# Tuning a nanobody against a bacterial GST-like domain

The target is a bacterial GST N-terminal domain-containing protein, possibly just one domain of it, and the binder is a 125-residue nanobody. Every structure and binding outcome here comes from prediction, not from measurement.

Target sequence: MSSNSPKLALYYFDACPYCQRVLAQVAELKVEVELCNTFITQEHAAKLYRDTGRTTVPCLYIDNKPMHESKDIIKWLNANVEQLTKIS

Starting nanobody: QVQLVESGGGLVQTGGSLRLSCAASGRDSSYYNMGWFRQAPGKEREFVSSIIWLINLPFYANSVKGRFTISRDNAKNTVYLQMNSLKAEDTAVYYCAAADVNLEIDEDGGNVDYWGQGTQVTVSS

Here is the predicted structure of the unmutated complex.
Amino acid sequence: MSSNSPKLALYYFDACPYCQRVLAQVAELKVEVELCNTFITQEHAAKLYRDTGRTTVPCLYIDNKPMHESKDIIKWLNANVEQLTKIS
Amino acid sequence: QVQLVESGGGLVQTGGSLRLSCAASGRDSSYYNMGWFRQAPGKEREFVSSIIWLINLPFYANSVKGRFTISRDNAKNTVYLQMNSLKAEDTAVYYCAAADVNLEIDEDGGNVDYWGQGTQVTVSS
């Protein structure tokens, strides 16, 4: 894998239980992820709909490509953690 | 623990208009996509309209397109159904429906978490 870390953005809202599972894993792995709350900033929900045809969260953007489903997101994060940018 | 309260039903003449309202209340009541179904006597409940809450995007059954308009008031957690050019075949009990905001409302109602008690709309000549 190249030295370039993928850019990550997580689309979520606070009351979403599946989103909280992803947030917990992000925190455990200490991975740098941009946080895009779909209830606070409605343009985040609009972008998600334009790209995917639904406003379903959690959705992780990996280099601007969306990935749905919390289990798939967590699996991807765990499998790629060594090449991801860390926050500390 | 979400309650849906419909209002605005009644008796109206063919060609007339009614506006239905449905207010959602209770814990976490803002986290739902909302819509309307109807059931005429002796018929199955059928989809009328729904809205994707976060982006205010409406959907309509073919039988009501151009005559009915769904809208929302986000501050009041309330969905409306403006019904114009009413026909006898629109006579039914209209039910408010709410489904998890992560899901679109299925036209068969299978993913609806909460139903209102219904409001009668009667269209007469």

Residues are numbered sequentially along each chain, without an antibody numbering scheme.

The nanobody starts out with all three CDR loops on the target. Tyr31 in CDR1 rests against the target's Phe13, Ala15 and Phe39. In CDR2, Leu54 meets target Thr38, Phe39 and Ala45, Ile55 meets Ala45, Ala46, Tyr49 and Thr55, and Ile52 and Leu57 both lean on Tyr49. In CDR3, Val101 sits against target Phe13 and Phe39, while Asn102 hydrogen-bonds to Thr56 and the backbone of Val57.

Each variant is built on, and compared with, the best design so far, called the template.

## 1. E104R

Predicted binding by the E104R variant falls far behind the template's. Glu104 in CDR3 only grazes the target's Tyr49 and Gly53, yet with arginine the nanobody has no reliable placement. The longer, positive side chain may be hard to accommodate near target Arg54.

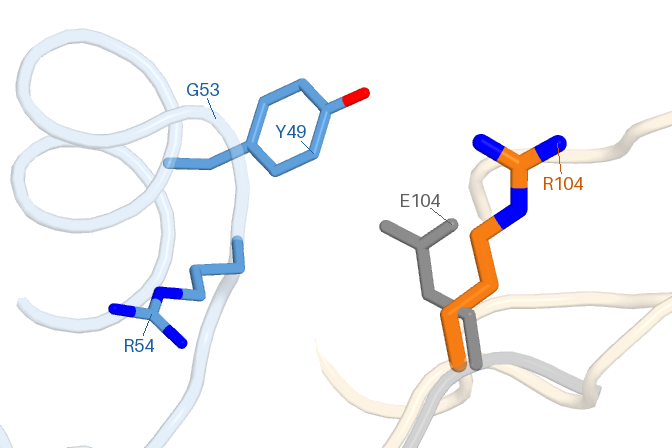
E104R near target Tyr49, Gly53 and Arg54, with the old side chain gray, the new one orange and target residues blue. Only one of the repeated predictions is pictured each time, with dashes for its possible hydrogen bonds; some don't hold up in repeat predictions, and the text doesn't count them.

## 2. S30V and Y31Q

Honestly, this CDR1 double mutant looks like a big step backward in the prediction. Ser30 only brushes target Phe39, but Tyr31 covers Phe13, Ala15 and Phe39. No dependable complex emerges. Trading a ring for a polar amide on that greasy patch is the likelier cause, though the mutations aren't separated.

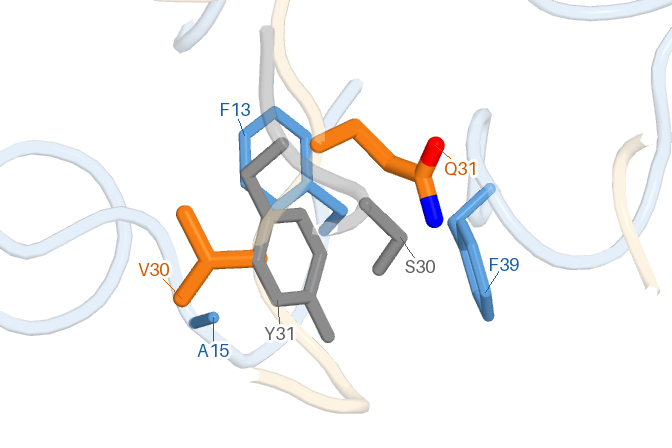
S30V and Y31Q beside target Phe13, Ala15 and Phe39.

## 3. W53I and I55V

The computed verdict on W53I with I55V: probably a better binder. Both shrink CDR2 side chains. Trp53 has no consistent contact, whereas Ile53 just reaches target Phe39. Val55 gives up target Ala46 but keeps Ala45, Tyr49 and Thr55. Nearby, the binder's Leu54 picks up target Thr55 and its Ile52 leaves Tyr49. Less bulk may let the loop settle more comfortably. Both mutations enter the template.

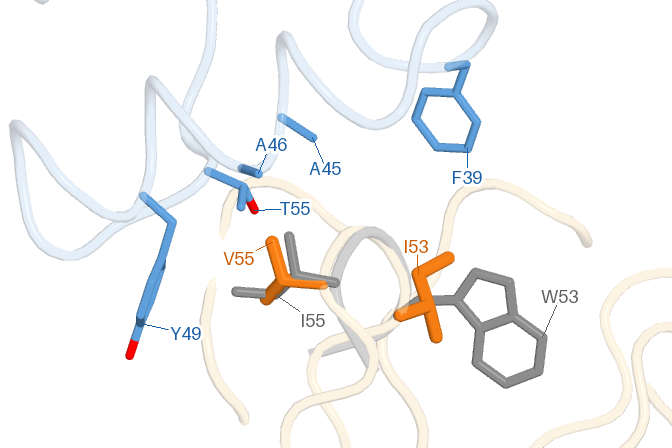
W53I and I55V with target Phe39, Ala45, Ala46, Tyr49 and Thr55.

## 4. L57F

The L57F variant trails the template badly in predicted binding. Leu57 in CDR2 lies against the target's Tyr49, so an aromatic partner sounds attractive, but the modelled complex becomes uncertain. A broad, rigid ring may not fit where leucine does.

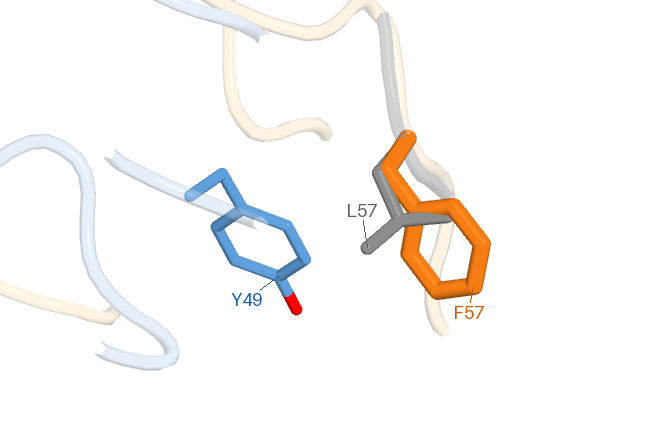
L57F beside target Tyr49, with the variant laid onto the template's pose.

## 5. Y31W and L54Y

This pair looks like a major setback for modelled binding. Both mutations enlarge well-engaged residues: Tyr31 on target Phe13, Ala15 and Phe39, and Leu54 among Thr38, Phe39, Ala45 and Thr55. The variant finds no convincing placement, perhaps because one or both crowd the area around Phe39.

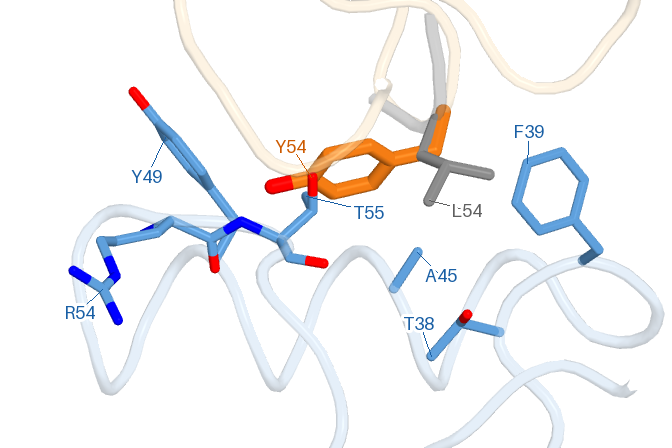
L54Y among target Thr38, Phe39, Ala45 and Thr55, with the variant laid onto the template's pose.

## 6. L54F

L54F alone is predicted to be a much worse binder. Leucine's fit among target Thr38, Phe39, Ala45 and Thr55 gives way to an uncertain complex. Phenylalanine is hydrophobic too, so the trouble is probably size or shape, which could also explain the previous variant.

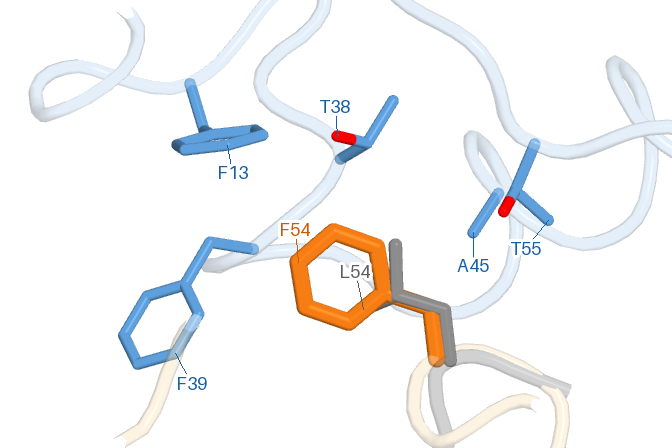
L54F with target Phe13, Thr38, Phe39, Ala45 and Thr55.

## 7. Y31F and V101M

Computed binding for Y31F with V101M lags far behind the template's. Tyr31 and Val101 share the target's Phe13 and Phe39. One loses only a hydroxyl and the other becomes longer and more flexible, yet no trustworthy arrangement remains. Either could be responsible, and staying hydrophobic is apparently not enough.

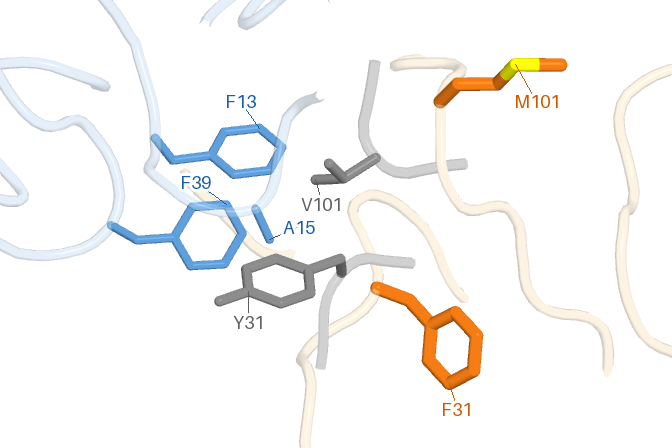
Y31F and V101M near target Phe13, Ala15 and Phe39, with the variant laid onto the template's pose.

## 8. Y31M and E104Y

Frankly, this double mutant looks like a large loss in the prediction. Methionine removes the flat ring lying on target Phe13, Ala15 and Phe39, while tyrosine adds bulk where Glu104 skims Tyr49 and Gly53. With no reliable complex to inspect, the blame can't be divided.

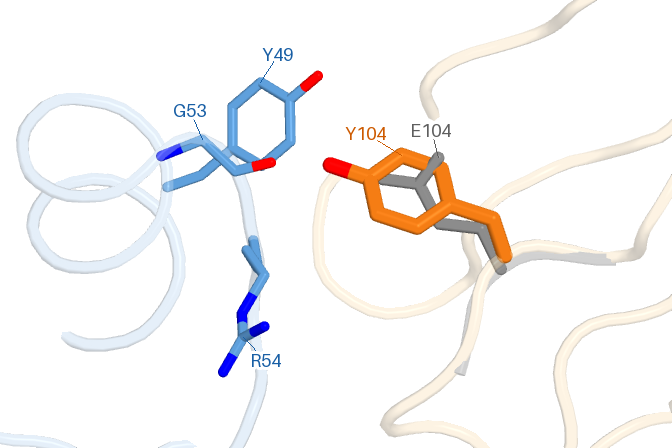
E104Y near target Tyr49, Gly53 and Arg54, with the variant laid onto the template's pose.

## 9. V101K

The call on V101K: a far weaker predicted binder. Val101 nestles against target Phe13 and Phe39, and with lysine the nanobody has no clear seat. A long, charged side chain probably suits this spot poorly, since burying it would cost its contact with water.

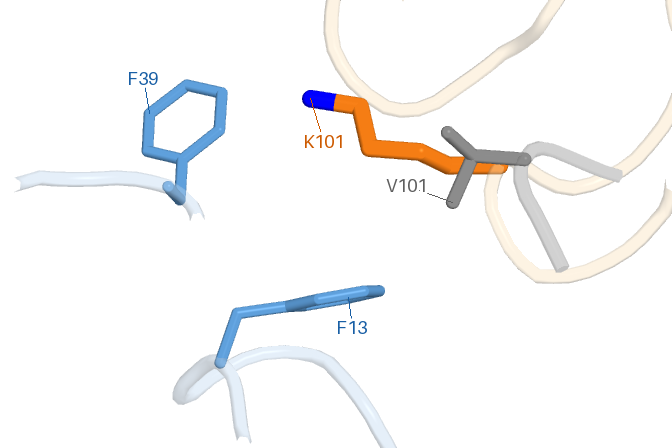
V101K beside target Phe13 and Phe39.

## 10. Y31R and I53V

Modelled binding by this variant falls well short of the template's, by a large margin. Ile53 only brushes target Phe39, so trimming it seems minor, whereas arginine puts a charge where Tyr31 covers Phe13, Ala15 and Phe39. The placement becomes unreliable, and Y31R is the stronger suspect.

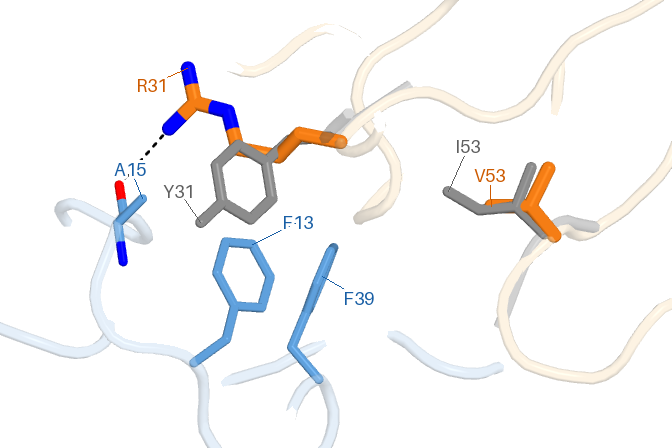
Y31R and I53V with target Phe13, Ala15 and Phe39.

## 11. E104Q

Honestly, the E104Q mutant looks like an improvement in predicted binding. Where glutamate merely skims target Tyr49 and Gly53, glutamine hydrogen-bonds to the Gly53 backbone. It is about the same size, but neutral and able to donate a hydrogen bond, which may explain the gain. E104Q joins the template.

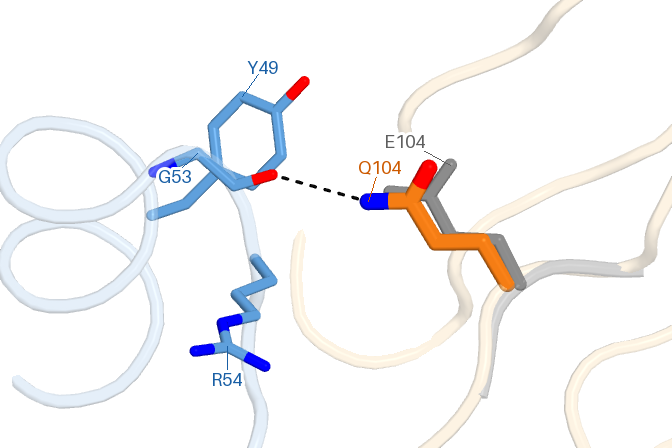
E104Q near target Tyr49, Gly53 and Arg54.

## 12. Y31A and V55S

The computed verdict on Y31A with V55S: probably a much worse binder. Alanine strips away the ring on target Phe13, Ala15 and Phe39, and serine puts a small polar group where Val55 meets Ala45, Tyr49 and Thr55. Thinning two hydrophobic contacts at once plausibly explains why no firm complex appears.

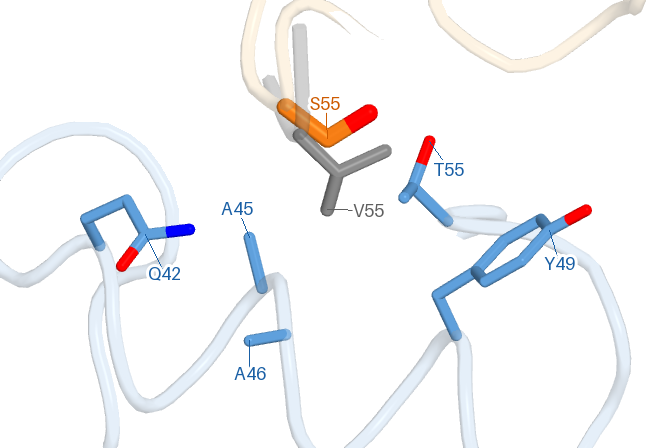
V55S near target Ala45, Tyr49 and Thr55, with the variant laid onto the template's pose.

## 13. L54I and N102S

This variant ranks far below the template in predicted binding, with an uncertain placement. Isoleucine moves the branch point of a side chain fitted among target Thr38, Phe39, Ala45 and Thr55. Asn102 lies against Thr56 and Val57, hydrogen-bonding to the former through its own backbone and to the backbone of the latter. Serine may be too short to reach Val57, though either mutation could do the damage.

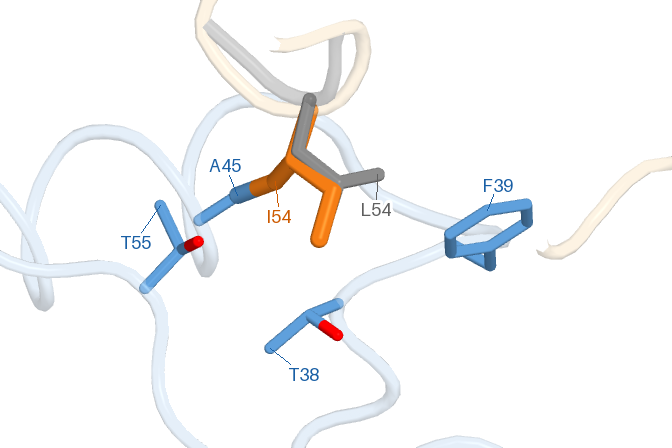
L54I among target Thr38, Phe39, Ala45 and Thr55.

## 14. Y31R and F59L

The prediction makes this pair look like a long step backward. Here the contacts can be read: Arg31 keeps target Phe39 but loses Phe13 and Ala15. In CDR2, Leu59 drops the faint touch that Phe59 makes on target Tyr49. The reduced coverage at position 31 seems the larger loss, though it isn't isolated.

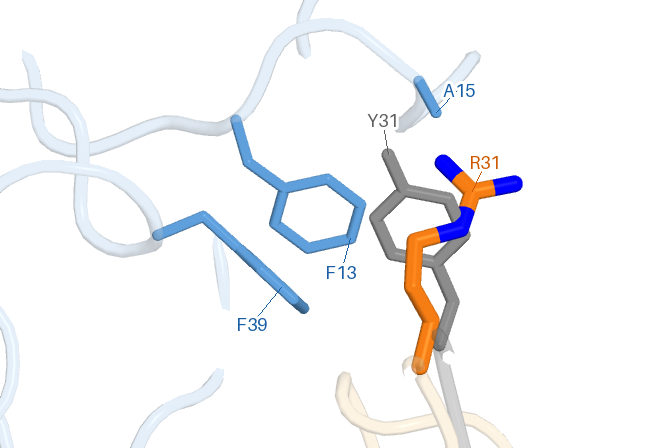
Y31R beside target Phe13, Ala15 and Phe39.

## 15. S30I and L57K

S30I with L57K comes out as a better predicted binder. Ile30 grazes target Phe39 just as serine does, and Lys57 keeps leucine's contact with Tyr49. Lysine's flexible carbon chain can lie along a ring while its charge stays in water. The binder's Gln104 actually loses its hydrogen bond to target Gly53, so the contacts don't explain the gain. Both mutations are carried forward.

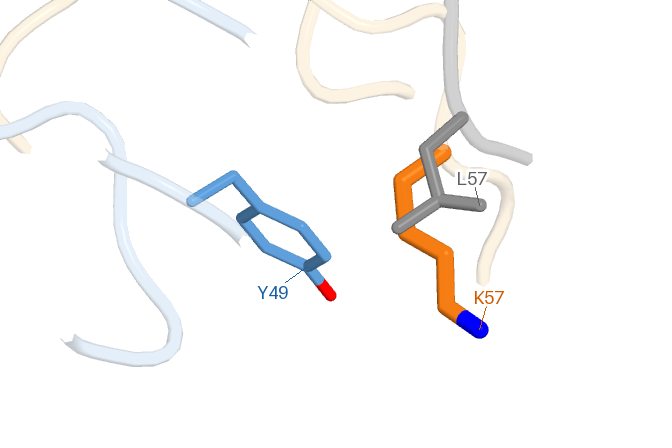
L57K beside target Tyr49.

## 16. V55G

Computed binding by the V55G variant drops far below the template's. Glycine removes the side chain that touches target Ala45, Tyr49 and Thr55, and no credible complex remains. It probably leaves a gap and may loosen CDR2 as well.

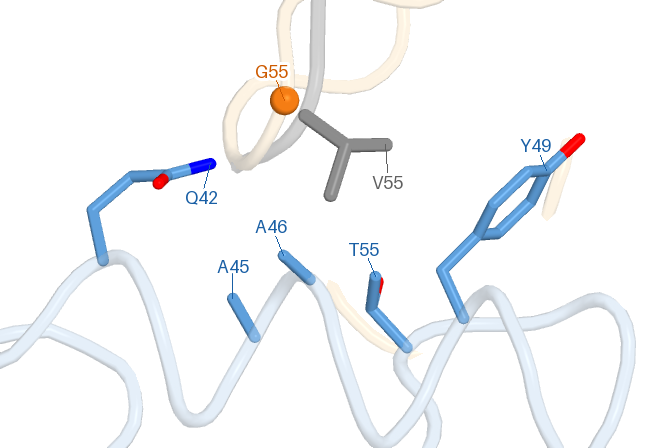
V55G near target Ala45, Tyr49 and Thr55, with the variant laid onto the template's pose.

## 17. I53L and V55I

This double mutant looks like a step backward in the prediction. Leu53 presses more fully on target Phe39, Ile55 adds Ala46 to valine's contacts, and the binder's Gln104 regains its bond to target Gly53. However, the binder's Leu54 loses target Thr55, the contact it gained in variant 3. The extra bulk may shift CDR2, and more contacts need not mean a better fit.

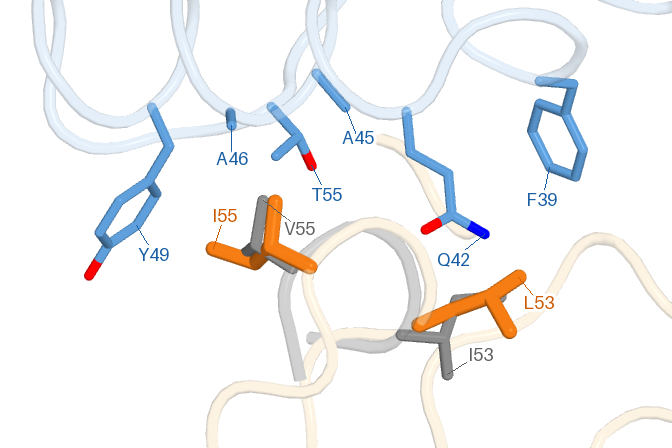
I53L and V55I with target Phe39, Ala45, Ala46, Tyr49 and Thr55.

## The final design

The best design is variant 15, which carries S30I, W53I, I55V, L57K and E104Q. Its interface is confidently modelled, and its predicted binding is far better than the starting nanobody's.

Final sequence: QVQLVESGGGLVQTGGSLRLSCAASGRDSIYYNMGWFRQAPGKEREFVSSIIILVNKPFYANSVKGRFTISRDNAKNTVYLQMNSLKAEDTAVYYCAAADVNLQIDEDGGNVDYWGQGTQVTVSS

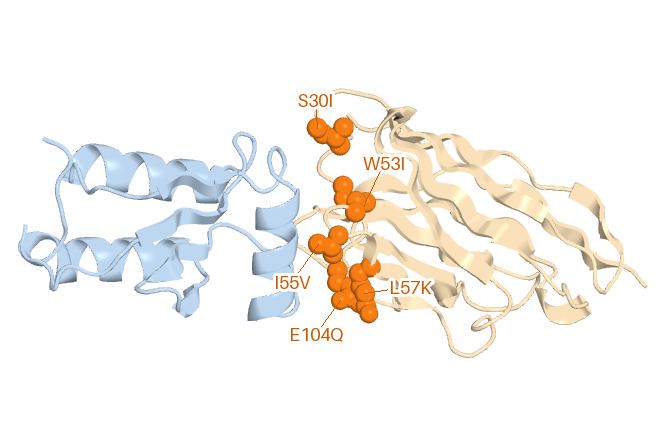
The final complex, with the target pale blue, the binder pale orange and side chains that differ from the start as orange spheres.

## What this target wants

The predictions favor close-fitting, mostly hydrophobic side chains at the core. On the target's Phe13 and Phe39, that means the binder's Tyr31 and compact Val101. Every variant replacing Tyr31 fares far worse, although each carries a second mutation.

Around target Ala45, Tyr49 and Thr55, the favored binder residues are Leu54 and Val55, with Ile52 also touching Thr55. Position 55 seems to need a small branched side chain, and isoleucine at 53 accompanies it in the best designs. Position 57 accepts leucine or lysine against Tyr49.

On the polar side, the predictions favor keeping the binder's Asn102, with its hydrogen bonds to target Thr56 and Val57, and using neutral glutamine at 104, even though its bond to Gly53 comes and goes.

They argue against aromatic rings at binder positions 54 and 57, lysine at 101, arginine at 104 and glycine at 55. The modelled gains come from trimming CDR2 and adjusting the edges of the interface.